Student: An exposed methionine sits on a helix near the end of our target, a response regulator from Burkholderiaceae. What does a nanobody need to fit the surface around it?

The target sequence: MKSDWDGAHEAVVHGTDEPGEPTSASPRKRVLIADPDDAARRMLVNLVESLGYVAVAARSTEEALEAARLALPDAALIDIGAPMLEGLPAARCMREVAGQSAMLLIALTGWGQPQYREMALAAGYDVHLVKPVGVDQLGFLLSMTLA

The starting nanobody: QVQLVESGGGLVQPGGSLRLSCVASGFPPSEYTSLISGWFRQAPGKEREGLSRIRYNASGGTSYSDSVKGRFTISRDNAKNTVYLQMNSLKPEDTAVYYCARLVQPLTTGDITDYWGQGTQVTVSS

The predicted pose of the binder on its target:
Amino acid sequence: MKSDWDGAHEAVVHGTDEPGEPTSASPRKRVLIADPDDAARRMLVNLVESLGYVAVAARSTEEALEAARLALPDAALIDIGAPMLEGLPAARCMREVAGQSAMLLIALTGWGQPQYREMALAAGYDVHLVKPVGVDQLGFLLSMTLA
Amino acid sequence: QVQLVESGGGLVQPGGSLRLSCVASGFPPSEYTSLISGWFRQAPGKEREGLSRIRYNASGGTSYSDSVKGRFTISRDNAKNTVYLQMNSLKPEDTAVYYCARLVQPLTTGDITDYWGQGTQVTVSS
Repeated sequence: MKSDWDGAHEAVVHGTDEPGEPTSASPRKRVLIADPDDAARRMLVNLVESLGYVAVAARSTEEALEAARLALPDAALIDIGAPMLEGLPAARCMREVAGQSAMLLIALTGWGQPQYREMALAAGYDVHLVKPVGVDQLGFLLSMTLA
Repeated sequence: QVQLVESGGGLVQPGGSLRLSCVASGFPPSEYTSLISGWFRQAPGKEREGLSRIRYNASGGTSYSDSVKGRFTISRDNAKNTVYLQMNSLKPEDTAVYYCARLVQPLTTGDITDYWGQGTQVTVSS
């Protein structure tokens, strides 16, 4: 049974005193998507936007870091590139950019083997999701962590 | 069996303090990845309100609702598998049943699932 945190209309409050949000007075939360596959990236952008967030797209982890330096996102979905896992180190770099911000880092793989989750969490990601990402799964996760 | 148990509620005067505890059992790391714990409350006739969250990753990030920011502090002790809510400067408006919840990802399914405690009453009255 899908659980939600029933009746919770909580205000999402970042756990830092440091500004980590855009200064443009945008009220919507920002979700960064880093995926080198054009089709996958577009589908994730559409998914994130359908959930009511501002999507920011990047074609690589380096582009993602550049985008985060310009405007820190509230969450980042990063394809870590299984089986080579070239995206694993991005977590540390993203945390450095975020400073004390409670930015949510989500690792994505097309492979569901348990070692990928263990490696992603050890590298500093908060959550590991296996593609294709479900709308309910992502919506629940983001609403509980960002809203 | 998976269980969250709140304690530390009670009657307190305005301006007073309480510390709530949420002791978890049945979440072995070999079966569950803990993601986030949170505190919620529900006053009679009102919707449940989220108050604070704490993450289990290395960053340990926390967040608070505007209604409690600056007065309440969430923390955790992983050795005791316990999450705390320190509540200071309590007001009559804080009277409610307080619940803890934990968001987990079971290793077998990978689904995002939550568990809830049964609640502990906090009453702030003169």

Tutor: That residue is target M144, a helical turn from F140. All structures and outcomes here are computed predictions, not experimental measurements. We compare each nanobody mutant with the parent, the best design so far.

Student: What does R55I do in CDR2?

Tutor: Predicted binding is about the same. Arginine forms a salt bridge with target D126 and hydrogen bonds to the backbone of target A102 and M103, but sits near the target's positive R95. Isoleucine only rests against D126, in a shifted pose. Lost bonds and relieved repulsion may cancel out.

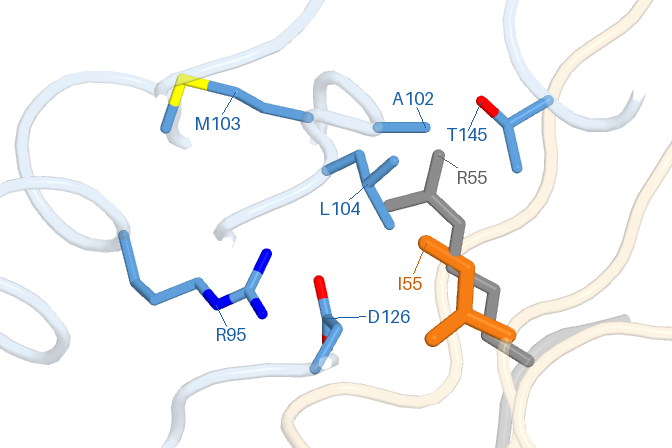
R55I is shown near target R95, A102 and D126, with the old side chain gray, the new one orange and target residues blue. The close-ups each come from a single predicted structure, whose polar contacts are dashed; the text follows the consensus of the predictions, so the two can differ.

Student: And L103D, in CDR3?

Tutor: It is predicted to destabilize the complex severely. Leucine nestles against target W5, F140 and M144, whereas the mutant has no reliable placement. Burying a charge among those nonpolar side chains is probably costly.

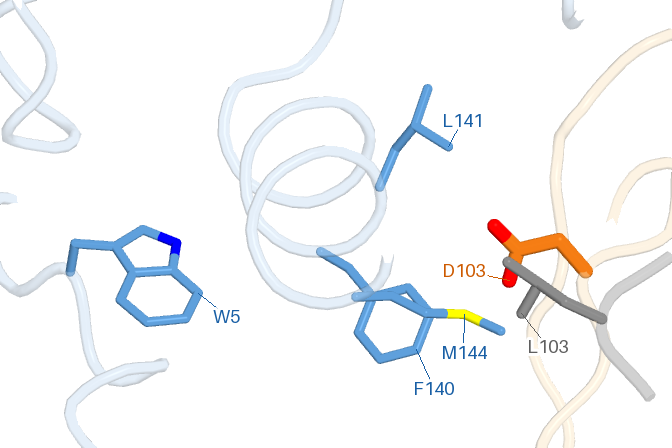
L103D is shown with target W5, F140, L141 and M144.

Student: What about reversing a charge with D114R?

Tutor: Expected affinity hardly changes. Aspartate packs against target W5 and hydrogen bonds to it, while arginine lies against target F140. The pose shifts, and binder P106 loses its backbone bond to target R117. It looks like an even trade.

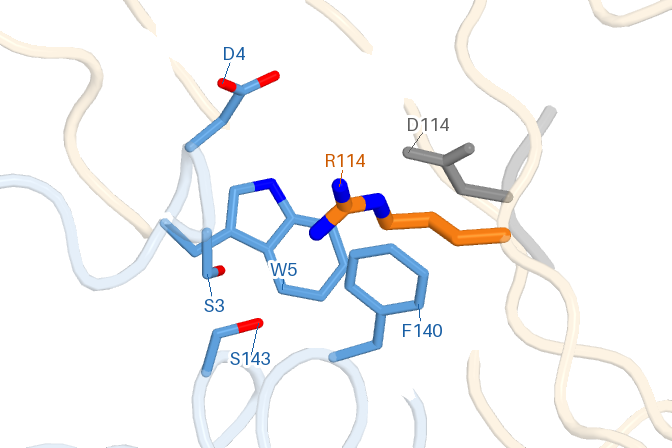
D114R is shown with target W5, F140 and S143.

Student: How does T62L fare in CDR2?

Tutor: The predicted effect is neutral. Either side chain only grazes target A102, so the extra nonpolar surface probably has little to cover. We still keep the starting design.

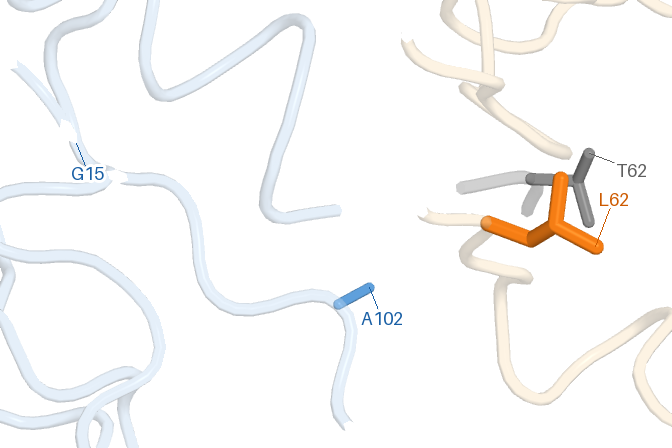
T62L is shown with target G15 and A102.

Student: What happens with G110N in CDR3?

Tutor: It is predicted to strengthen binding. Glycine scarcely reaches target R117 and Q137. Asparagine packs against target L129 and V130, hydrogen bonds to the V130 backbone, and bonds through its own backbone to Q137. An amide plausibly suits the exposed backbone of this strand. This mutant becomes the parent.

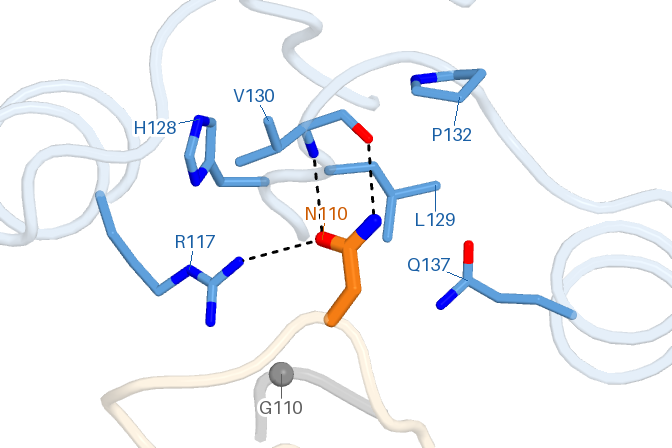
G110N is shown with target L129, V130 and Q137.

Student: And N57Y, back in CDR2?

Tutor: No real change in affinity is expected. Asparagine's hydrogen bond to the backbone of target Y125 gives way to tyrosine packing against target D126, apparently a contact of similar worth. The parent stays.

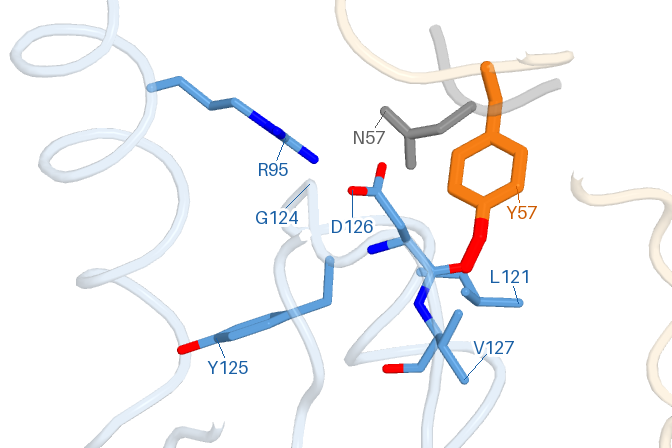
N57Y is shown with target Y125 and D126.

Student: What does the pair L103H/N110I do?

Tutor: It is expected to reduce affinity sharply. In the parent, leucine contacts target L141 and M144, and asparagine bonds to target V130 and Q137. The mutant cannot be placed with confidence. A polar ring in the nonpolar patch, the missing amide, or both could be responsible.

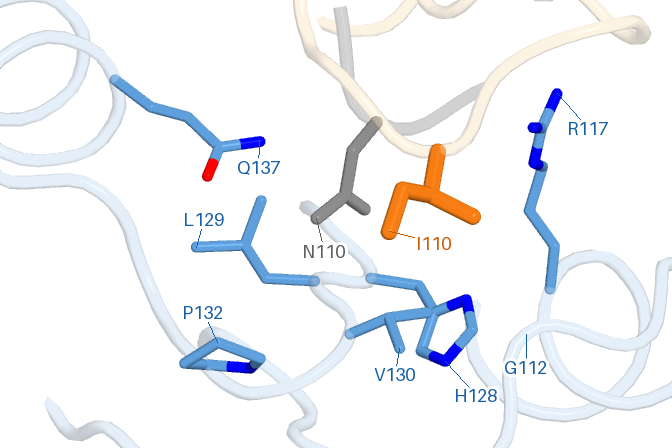
N110I is shown with target L129, V130 and Q137.

Student: How about D114V?

Tutor: Predicted binding stays level. Aspartate touches target M144 in this parent, and valine meets target F140 as the pose shifts. Like arginine, it brings no clear advantage and is left behind.

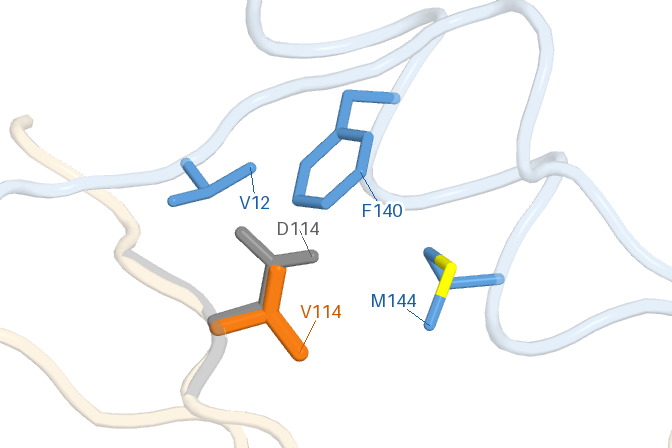
D114V is shown near target F140 and M144, with the old binder overlaid on the new pose.

Student: What does R55S do?

Tutor: It is predicted to stabilize the complex. Serine replaces the salt bridge to target D126 with a hydrogen bond and removes the positive charge beside target R95. Isoleucine also removes that charge but cannot bond to D126, which may explain the difference. Elsewhere, some contacts lapse, while binder T33 gains target R117 and binder F40 gains target M144. We carry R55S forward with G110N.

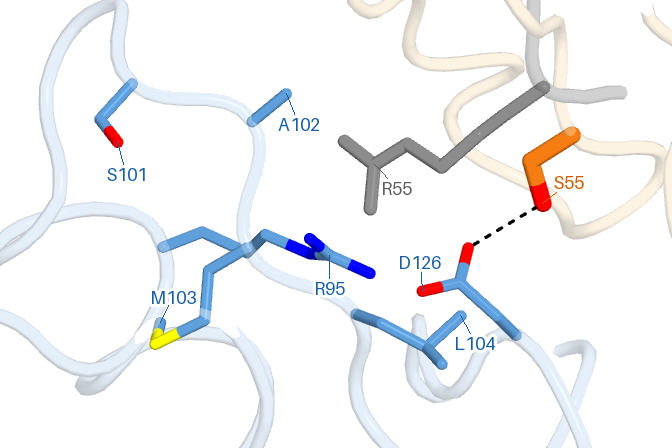
R55S is shown with target R95, A102 and D126.

Student: And two aromatics in CDR3, L103W/L107F?

Tutor: The predicted effect is strongly negative. Binder L103 contacts target F140 and M144, but tryptophan keeps only M144. Position 107 stays peripheral with either residue. The pose shifts, and those new T33 and F40 contacts vanish. Tryptophan may be too bulky, though the pair prevents assigning blame.

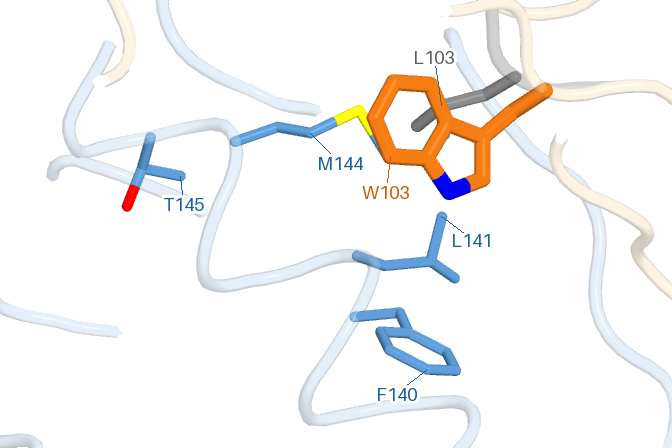
L103W is shown with target F140, L141 and M144.

Student: What about I36V in CDR1?

Tutor: It is predicted to weaken binding greatly. Isoleucine only brushes target L104, V127 and T145, and valine brushes M144 and T145, so direct contacts don't explain so large a loss. The effect may be indirect, since binder T33 loses target R117 and binder L35 loses target V127.

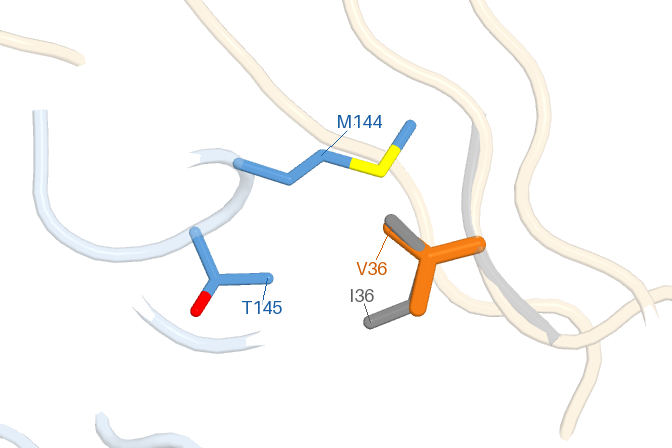
I36V is shown near target M144 and T145, with the old binder overlaid on the new pose.

Student: How does D111S compare, in CDR3?

Tutor: This substitution is predicted to diminish binding. Both residues make only glancing contact with target Q137, leaving no clear local cause. Farther away, binder T33 loses its bond to target R117, and binder N57 lets go of target G124 and Y125.

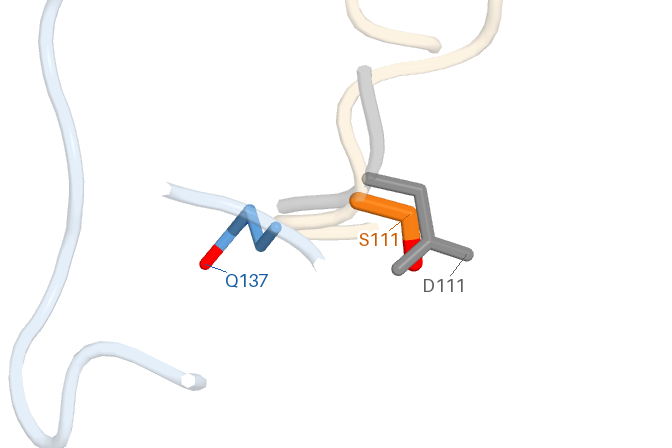
D111S is shown with target Q137.

Student: And P106Y, in the same loop?

Tutor: It is expected to reduce affinity. Proline's backbone accepts a hydrogen bond from target R117, while tyrosine finds no lasting partner and the pose moves. The rigid proline ring may help shape CDR3.

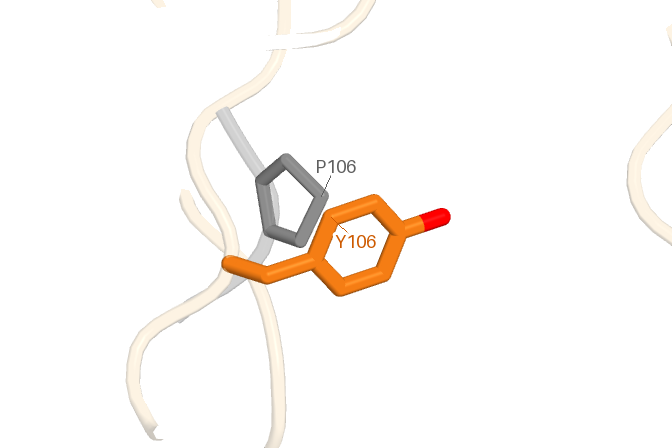
P106Y is shown with no target residue close enough to draw.

Student: What comes of A58P/D114Q?

Tutor: Together they are predicted to boost binding. Alanine in CDR2 has a backbone bond to target L121 and touches target A122, whereas proline keeps no steady contact. Glutamine lies against target F140, as aspartate does in the parent. The gain may come from the shifted pose, where binder I36 meets target V127 and M144, and binder F40 meets F140. Neither substitution can take sole credit, and both join the parent.

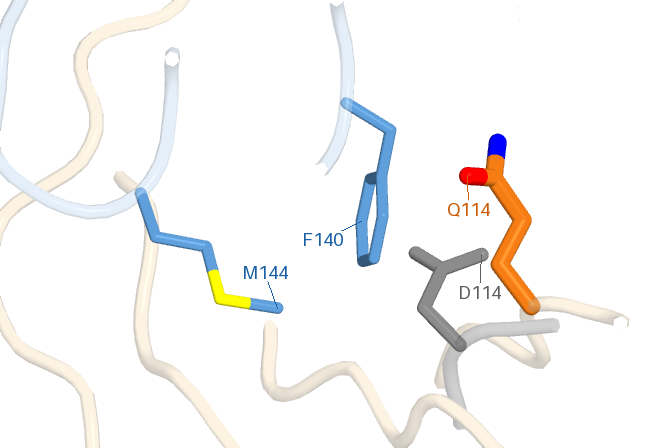
D114Q is shown with target F140 and M144.

Student: What about S55H/G60N in CDR2?

Tutor: The pair is predicted to destabilize the complex greatly. Histidine loses serine's bond to target D126. Asparagine, where glycine hardly makes contact, bonds to target R95, D126 and the M103 backbone. Yet the pose shifts, and binder L35 and I36 lose their packing on target L121, V127 and M144. The added bonds apparently fail to cover those losses, though either substitution could be the cause.

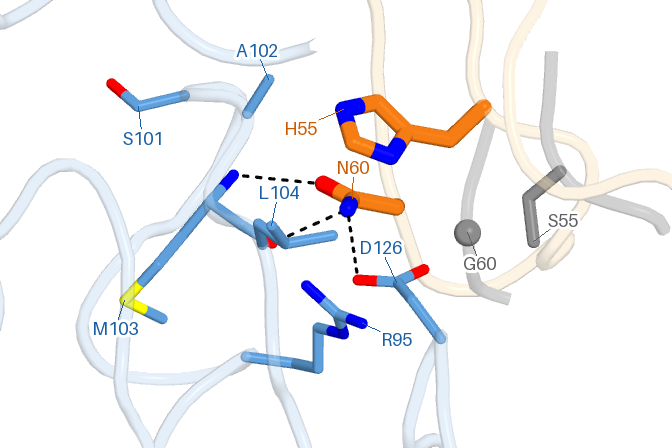
S55H and G60N are shown with target R95, M103 and D126.

Student: And L107P in CDR3?

Tutor: The predicted effect is negative. Leucine lightly touches target R117, and proline has no persistent contact. So little contact is lost that a constraint on the loop's backbone seems a likelier cause. The parent stays.

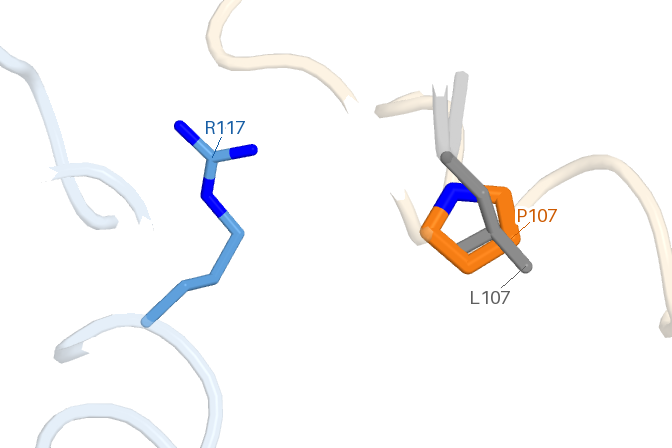
L107P is shown with target R117.

Student: Which design ranks best overall?

Tutor: R55S/A58P/G110N/D114Q, which is expected to enhance affinity greatly over the start and has a confidently modelled interface.

Its sequence: QVQLVESGGGLVQPGGSLRLSCVASGFPPSEYTSLISGWFRQAPGKEREGLSRISYNPSGGTSYSDSVKGRFTISRDNAKNTVYLQMNSLKPEDTAVYYCARLVQPLTTNDITQYWGQGTQVTVSS

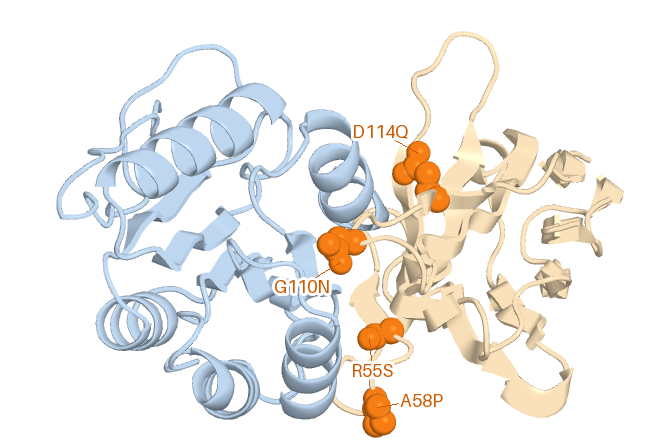
The whole final complex is shown with the target pale blue, the binder pale orange and the side chains that differ from the start as orange spheres.

Student: So what does this target want from a binder?

Tutor: The predictions favor nonpolar cover for target F140, L141 and M144 on the helix and V127 on the nearby strand. Binder I36 and L103 supply it, along with framework F40 and W116, while binder R53 also lies against M144.

Around that core, they favor neutral hydrogen bonders. A small serine at binder position 55 reaches target D126 without putting a like charge beside target R95. Asparagine at binder position 110 packs against target V130 and, in the final design, bonds to the backbone of target G112. Binder position 114 tolerates varied side chains, with Q114 favored in company with P58.

They also favor keeping binder P106, L107 and D111, despite their sparse contacts. The things to avoid in the binder are a negative charge at 103, trimming I36 to valine, and the pairs L103H/N110I, L103W/L107F and S55H/G60N.